User: Which surface does this antibody Fv cover on the TRAM domain of Pasteurella multocida RimO, the ribosomal protein uS12 methylthiotransferase?

Target: QQKVGKVFTVLVDEVDEEGIIARSIADAPEIDGVVYIDNPNRVAVKAGQFIEVKITRADAYDLYASLIN

Starting Fv: VH: QVQLVQSGGGVVQPRRSLRLSCAASGFTFSDYDMHWVRQAPGKGLEWVAVIWDDGEKKYYADSVKGRFTVSRDNSKNTLYLQMNSLRAEDTSVYYCARLLMDTVGGRIIGFALDTWGQGTLVTVSS VL: QPVLTQPPSASGSPGQRVTISCSGSSSFLRYNEVNWYQQLPGTAPKLLIYSNNKRPSGVPDRFSGSKSGTSASLAISGLQSEDEAVYYCAATSRVPLGVTVFGGGTKLTVL

Computed backbone of the complex, before any changes:
Amino acid sequence: QQKVGKVFTVLVDEVDEEGIIARSIADAPEIDGVVYIDNPNRVAVKAGQFIEVKITRADAYDLYASLIN
Amino acid sequence: QVQLVQSGGGVVQPRRSLRLSCAASGFTFSDYDMHWVRQAPGKGLEWVAVIWDDGEKKYYADSVKGRFTVSRDNSKNTLYLQMNSLRAEDTSVYYCARLLMDTVGGRIIGFALDTWGQGTLVTVSS
Amino acid sequence: QPVLTQPPSASGSPGQRVTISCSGSSSFLRYNEVNWYQQLPGTAPKLLIYSNNKRPSGVPDRFSGSKSGTSASLAISGLQSEDEAVYYCAATSRVPLGVTVFGGGTKLTVL
């Protein structure tokens, strides 16, 4: 999909030691998949927060991304 | 037929280097993420590294980070593991493996190491 | 740094059913699928179960997998002497995509 490399603002749904899960994309609300977000620098993030992410891989429904500070 | 054939192992002294190779055939190599997994004698499997299909992302186990580098040459259908600053605890059989993405209806619903090389023994000994 | 925990050993007699457990944190297992690998003595590992419960072509239907909550399970029914092997659960993480963890392995003995 052509979303790879693009930056989106997403609403954080879950946070754990492994990474961040978002289910809503503020600037593309029609996208209804899970956003799996790598947080290698362990930036403090909580559920309900908006964060910016860069898409690194995608399938037809879900996005895979890295956190941008 | 899908095949991974490994080479480059051997006996090496501590603090030296060694490069392993894994040659792929029977599939479009550049479509697949590739992994290295190792197994110390009498021990279990330990994941070592992954490199994405385009070579743009690489991740390593903490035990090898900073010492090992995974790389690939898609024009030669070959995966490499450069192992520097070798230690006795790196003694293992090293396997390369291909990552299959299980996709249903366009959604990735799983990941699996579906094809493994035959294994290459690396012994780090004085 | 997720951890998958397996019992170190299991046993059964020919014809019996044996199960091998694999535990992890509920958050990790909610978002990541579990695979099982069989390693016969002296050989490379072989994919046995993927995506929690699917069998690759050539794997008999007496092997089955499941996942729920904090655990996954491999079941082997109709146990045969050639099933004597080490079984590893594993997961490839979605975050970071590709990072893989193996359980410690369970050595199955057929008595």

Model: It covers a largely acidic face of strands and loops. The light chain lies over the target's Glu14, Asp16, Glu18, Tyr36 and Asp38, and the heavy chain over its Thr56, Arg57 and Asp59 to Asp62 loop. Numbering is sequential along each chain. All structures and outcomes here are computed, with none confirmed by experiment. Each round is compared with the template, the best design so far.

User: What happens with heavy D53N in CDR-H2 and heavy R107M in CDR-H3?

Model: Predicted affinity falls sharply, and no reliable pose emerges. In the template, heavy Asp53 forms a salt bridge with target Arg57, and heavy Arg107 with target Asp62. Neutral replacements cannot form these pairs, though either substitution could be responsible.

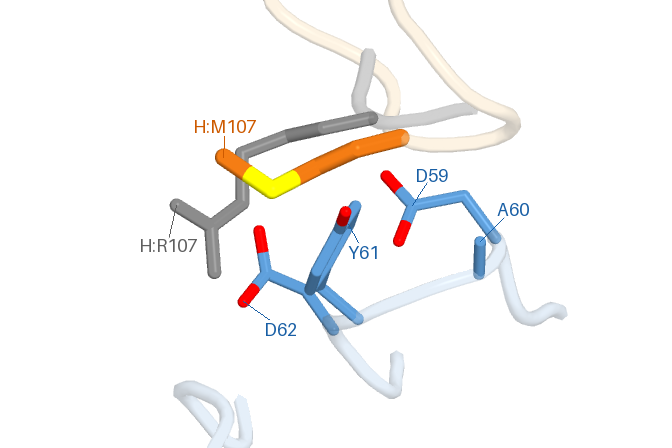
Heavy R107M laid onto the template's pose near target Asp59 to Asp62, with the old side chain gray, the new orange and the target blue. Here and below, any dashes link polar atoms that lie close in one sampled model; some don't hold up in repeat predictions, and the text doesn't count them.

User: How about heavy R107D with light S27A in CDR-L1?

Model: This is predicted to be very damaging, again leaving the pose uncertain. Aspartate may repel target Asp62, while alanine lacks the hydroxyl of light Ser27, which hydrogen-bonds to target Asp16.

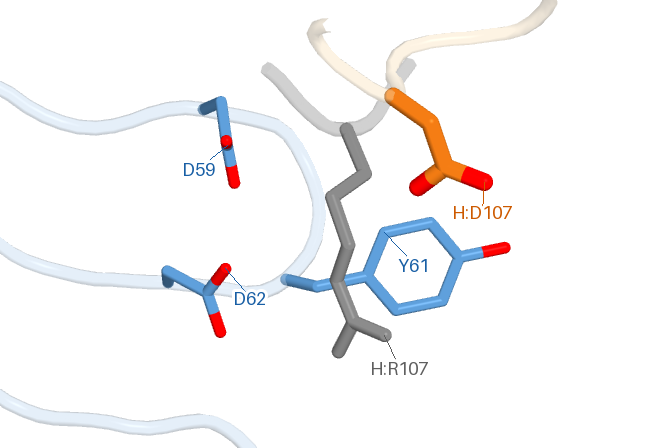
Heavy R107D laid onto the template's pose near target Asp59, Tyr61 and Asp62.

User: And light F28Q, also in CDR-L1?

Model: It ranks lower. Neither side chain touches the target consistently, but light Tyr31 loses contact with target Arg23 and Tyr36, so the phenylalanine may support the loop's shape.

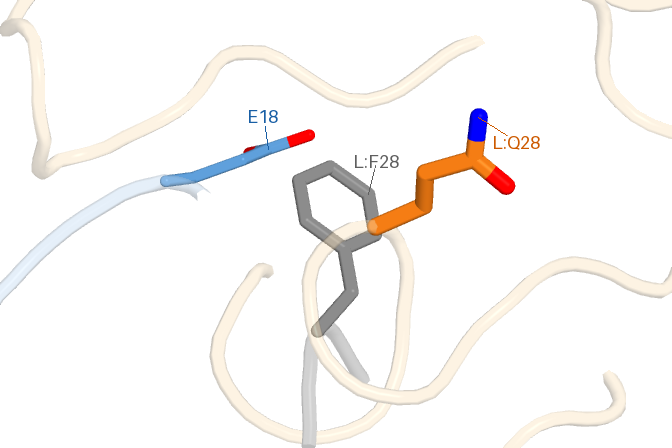
Light F28Q near target Glu18.

User: What do heavy K57Y in CDR-H2 and light P96R in CDR-L3 do?

Model: They are predicted to strengthen binding, and both enter the template. Heavy Tyr57 rests against target Thr56, which lysine only grazed. Light Arg96 turns proline's packing on target Asp38 into a salt bridge, and light Val95 gains a backbone hydrogen bond to that aspartate. Either substitution could supply the gain.

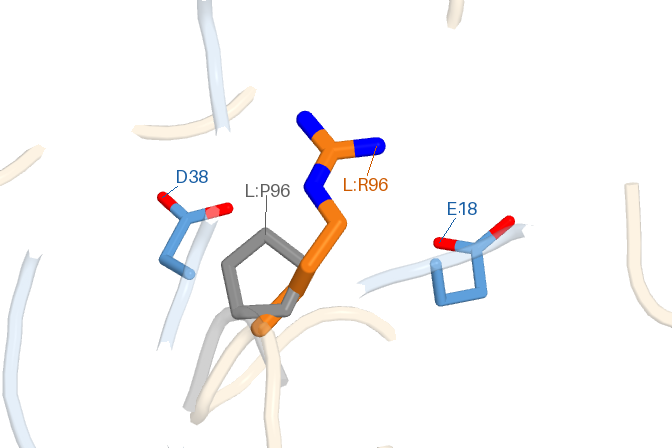
Light P96R with target Glu18 and Asp38.

User: Does heavy Y59F in CDR-H2 matter?

Model: The calculation disfavors it. Both rings only brush target Asp38, so the contacts offer little explanation, although a hydroxyl may suit that acidic neighbor.

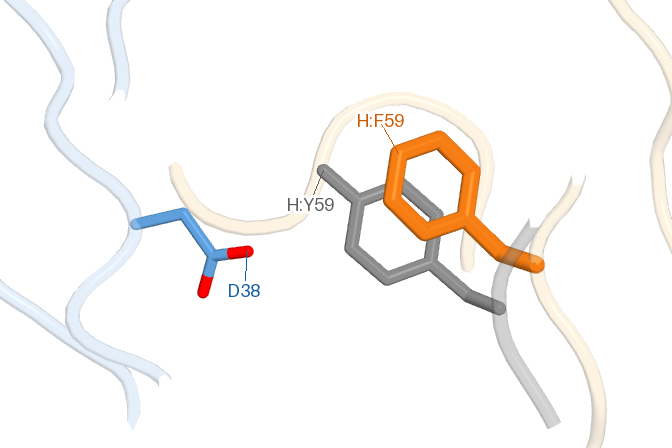
Heavy Y59F beside target Asp38.

User: What about heavy G105Y in CDR-H3 with light Y31A?

Model: Predicted affinity falls. Light Tyr31 hydrogen-bonds to target Glu14 and packs against target Ile21 and Tyr36. Alanine keeps none of this, and light Arg30 loses its salt bridge to Glu14. Heavy Tyr105 adds only glancing contact, so the missing light-chain ring is the likelier cause.

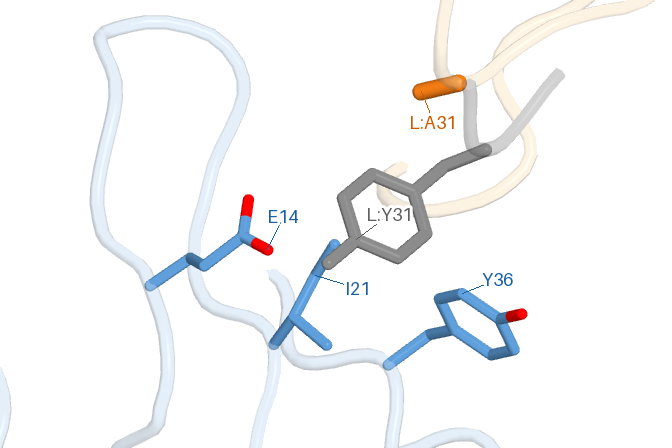
Light Y31A with target Glu14, Ile21 and Tyr36.

User: And heavy W52Y in CDR-H2 with light V95R in CDR-L3?

Model: The pair ranks far higher and becomes the template. Light Arg95 keeps valine's contacts, extends over target Ile20 and Ile21, and adds a salt bridge to target Asp16 and a hydrogen bond to the target's Gly19 backbone. Its long stem and charged tip seem well matched to this strip. Heavy Tyr52 packs on target Thr56 and Arg57 as tryptophan did, adding a hydrogen bond to Arg57, while heavy Asp53 loses its salt bridge there. Both substitutions may contribute.

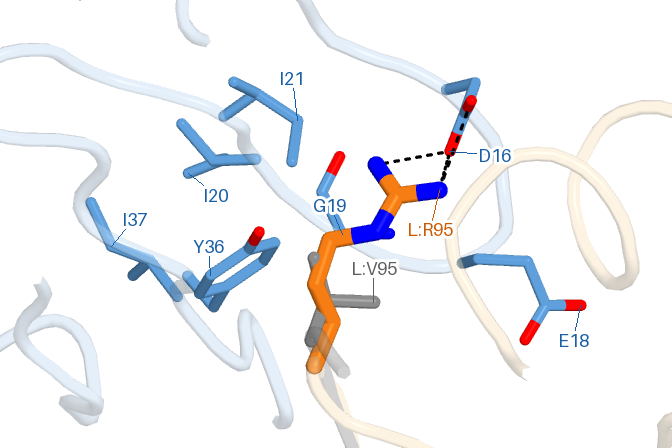
Light V95R with target Asp16, Glu18 to Ile21, Tyr36 and Ile37.

User: What does heavy L99F in CDR-H3 do?

Model: It is predicted to be advantageous and is carried forward. Neither residue makes lasting target contact, so the effect is probably indirect. Heavy Tyr59 now hydrogen-bonds to target Asp38, and both it and light Arg96 pack there, although heavy Tyr52 loses its hydrogen bond.

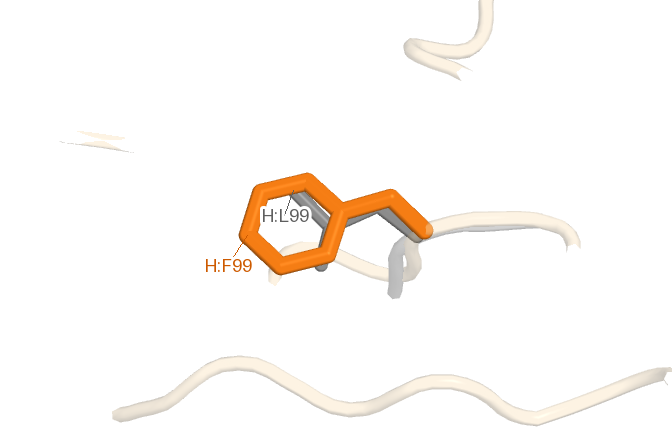
Heavy L99F, with no target residue close enough to draw.

User: How does heavy Y52P fare?

Model: It is predicted to be tolerated, ranking about level, and the template stays. Proline gives up most of the packing on target Thr56 and Arg57, and light Arg96 loses its salt bridge. The contacts don't explain why this costs so little.

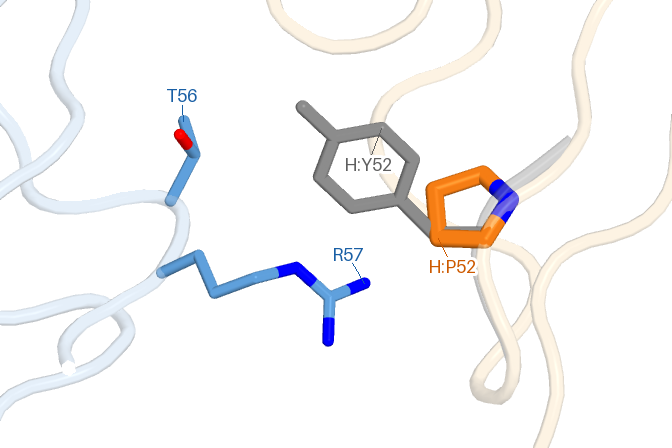
Heavy Y52P beside target Thr56 and Arg57.

User: What about heavy I108K in CDR-H3 with light R95V?

Model: Together they are predicted to weaken binding greatly. Valine loses the salt bridge to target Asp16 and covers less surface. Heavy Lys108 pairs with target Asp59, replacing isoleucine's packing and backbone hydrogen bond, but heavy Gly106 and Arg107 lose hold of the target's Ala60 to Asp62. Either site could account for the drop.

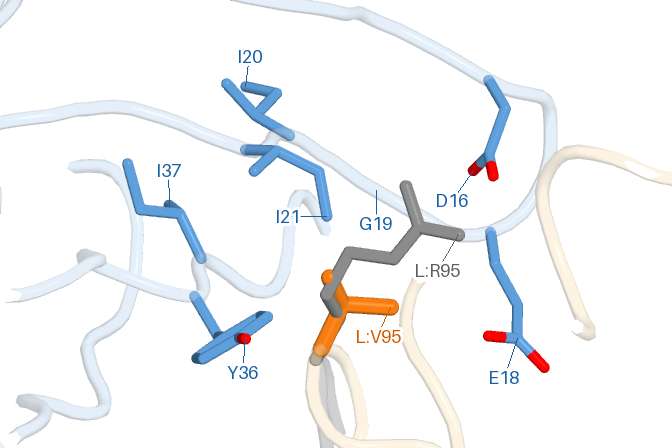
Light R95V with target Asp16, Glu18 to Ile21, Tyr36 and Ile37.

User: And heavy Y52N with light R30Y in CDR-L1?

Model: This ranks far lower. Neither new residue engages the target steadily, so heavy 52's packing and light Arg30's salt bridge to target Glu14 both disappear. Since proline is tolerated at heavy 52, the lost charge is a plausible culprit, though asparagine may behave differently.

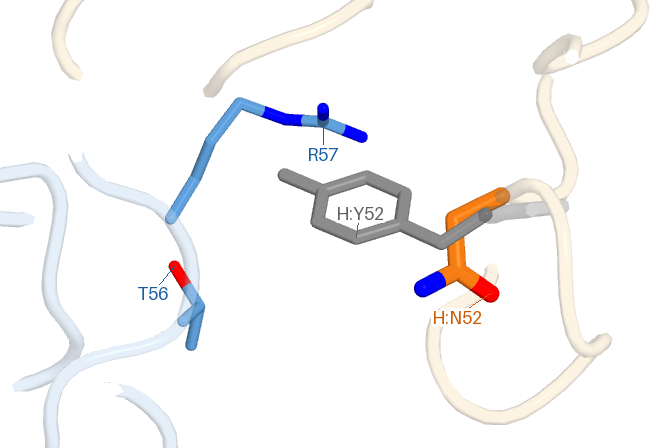
Heavy Y52N near target Thr56 and Arg57.

User: What happens with heavy M101Q in CDR-H3?

Model: Predicted affinity is essentially unchanged, and the template keeps methionine. Methionine lies against target Arg57 while glutamine only skims it, suggesting that this packing contributes little.

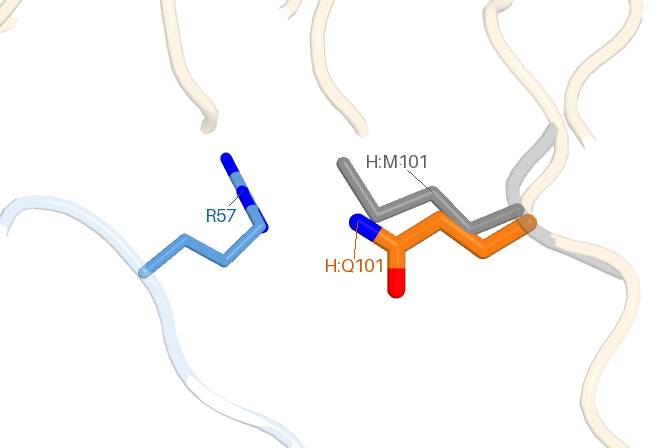
Heavy M101Q beside target Arg57.

User: How about heavy I108K with light R95E?

Model: The calculation strongly disfavors them, and the pose shifts. Light Glu95 keeps arginine's packing but puts a negative charge near target Asp16, probably causing repulsion. Heavy Lys108 makes no stable contact, and heavy Gly106 and Arg107 again release the target loop. That release accompanies both Lys108 variants, so the glutamate may not be solely responsible.

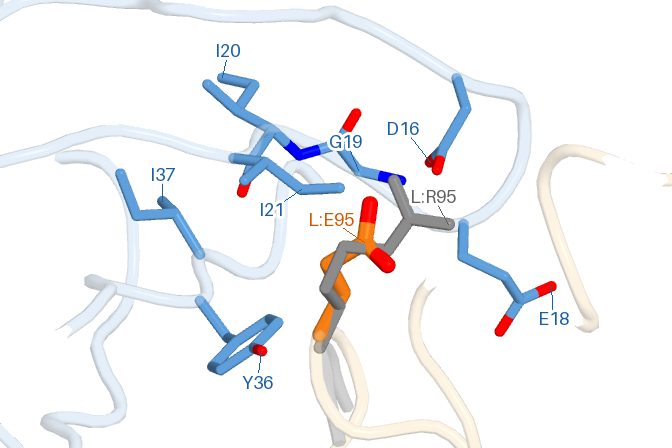
Light R95E with target Asp16, Glu18 to Ile21, Tyr36 and Ile37.

User: And heavy G106Y in CDR-H3 with light R95K?

Model: They are predicted to weaken binding. Light Lys95 keeps the salt bridge to target Asp16 but misses target Ile37, and light Tyr31 slips off target Tyr36. Heavy Tyr106 retains glycine's backbone hydrogen bond to target Ala60 and adds nothing. Lysine may fit less fully than arginine, or the ring may strain CDR-H3.

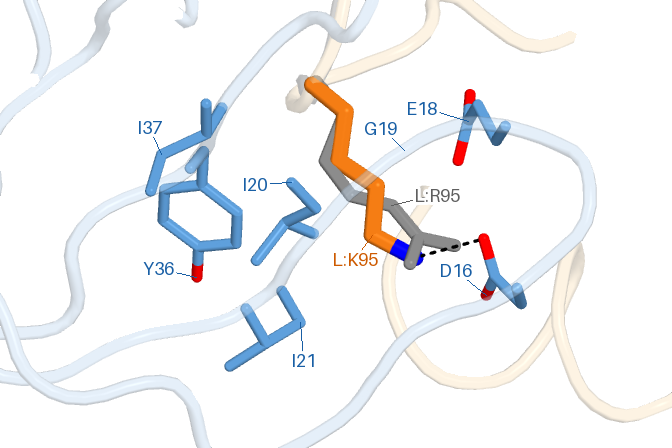
Light R95K with target Asp16, Glu18 to Ile21, Tyr36 and Ile37.

User: What do heavy Y52I and D53V do?

Model: The pair ranks lower. Heavy Ile52 only grazes target Arg57, heavy Val53 loses aspartate's slight contact with it, and light Arg96's salt bridge goes. The tolerated proline has similar losses, so removing a negative charge near Arg57 may be the difference.

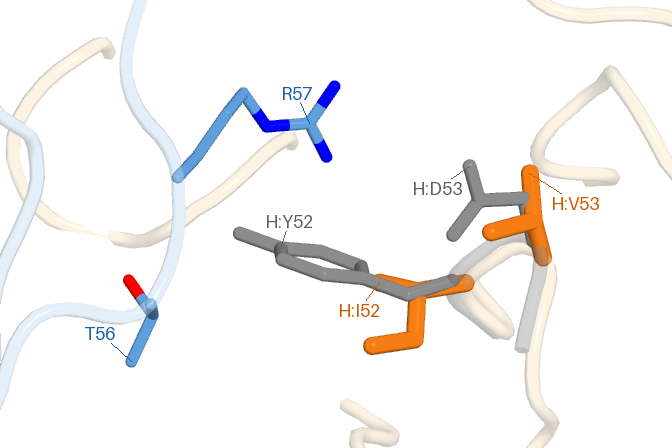
Heavy Y52I and D53V near target Thr56 and Arg57.

User: And heavy G105F with F111Y, both in CDR-H3?

Model: Predicted affinity falls, despite a new hydrogen bond from heavy Tyr111 to target Tyr64. Heavy Phe105, like glycine, hardly reaches the target, and heavy Tyr59 stops packing on target Asp38. The loop may prefer glycine's flexibility, but neither substitution is tested alone.

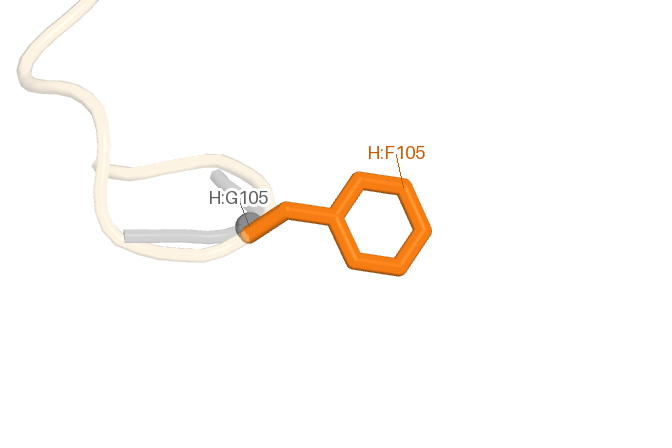
Heavy G105F, with no target residue close enough to draw.

User: Which design is best overall, and what does this target want?

Model: The best carries heavy W52Y, K57Y and L99F with light V95R and P96R. It ranks far above the start, with a confidently predicted interface.

Final Fv: VH: QVQLVQSGGGVVQPRRSLRLSCAASGFTFSDYDMHWVRQAPGKGLEWVAVIYDDGEYKYYADSVKGRFTVSRDNSKNTLYLQMNSLRAEDTSVYYCARFLMDTVGGRIIGFALDTWGQGTLVTVSS VL: QPVLTQPPSASGSPGQRVTISCSGSSSFLRYNEVNWYQQLPGTAPKLLIYSNNKRPSGVPDRFSGSKSGTSASLAISGLQSEDEAVYYCAATSRRRLGVTVFGGGTKLTVL

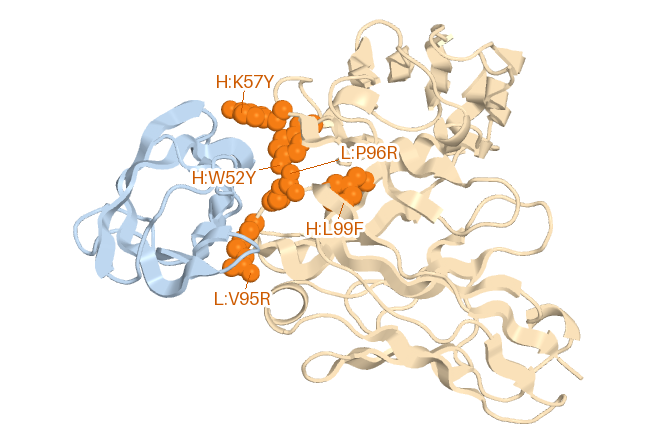
The whole final complex, with the target pale blue, the binder pale orange and side chains that differ from the start as orange spheres.

The predictions favor positive charges facing the target's acids: light Arg30 at Glu14, light Arg95 at Asp16, light Arg96 at Asp38 and heavy Arg107 at Asp62. Light 95 appears to need reach as well as charge. The target's Arg57 pairs with an acid, heavy Asp33.

They also favor tyrosines that combine packing with hydrogen bonding, light Tyr31 over target Glu14, Ile21 and Tyr36, and heavy Tyr59 at target Asp38. Heavy Gly106 and Ile108 hold the target's Ala60 and Asp59 through backbone hydrogen bonds. Phenylalanines at light 28 and heavy 99 seem to help indirectly, while heavy 52 and 101 each tolerate a replacement that packs less.

The calculations argue against removing light Tyr31 or the arginines at light 30, light 95 and heavy 107, placing acids opposite target Asp16 or Asp62, putting lysine at heavy 108, and adding rings at heavy 105 or 106. These warnings come from paired substitutions, so each is less certain on its own.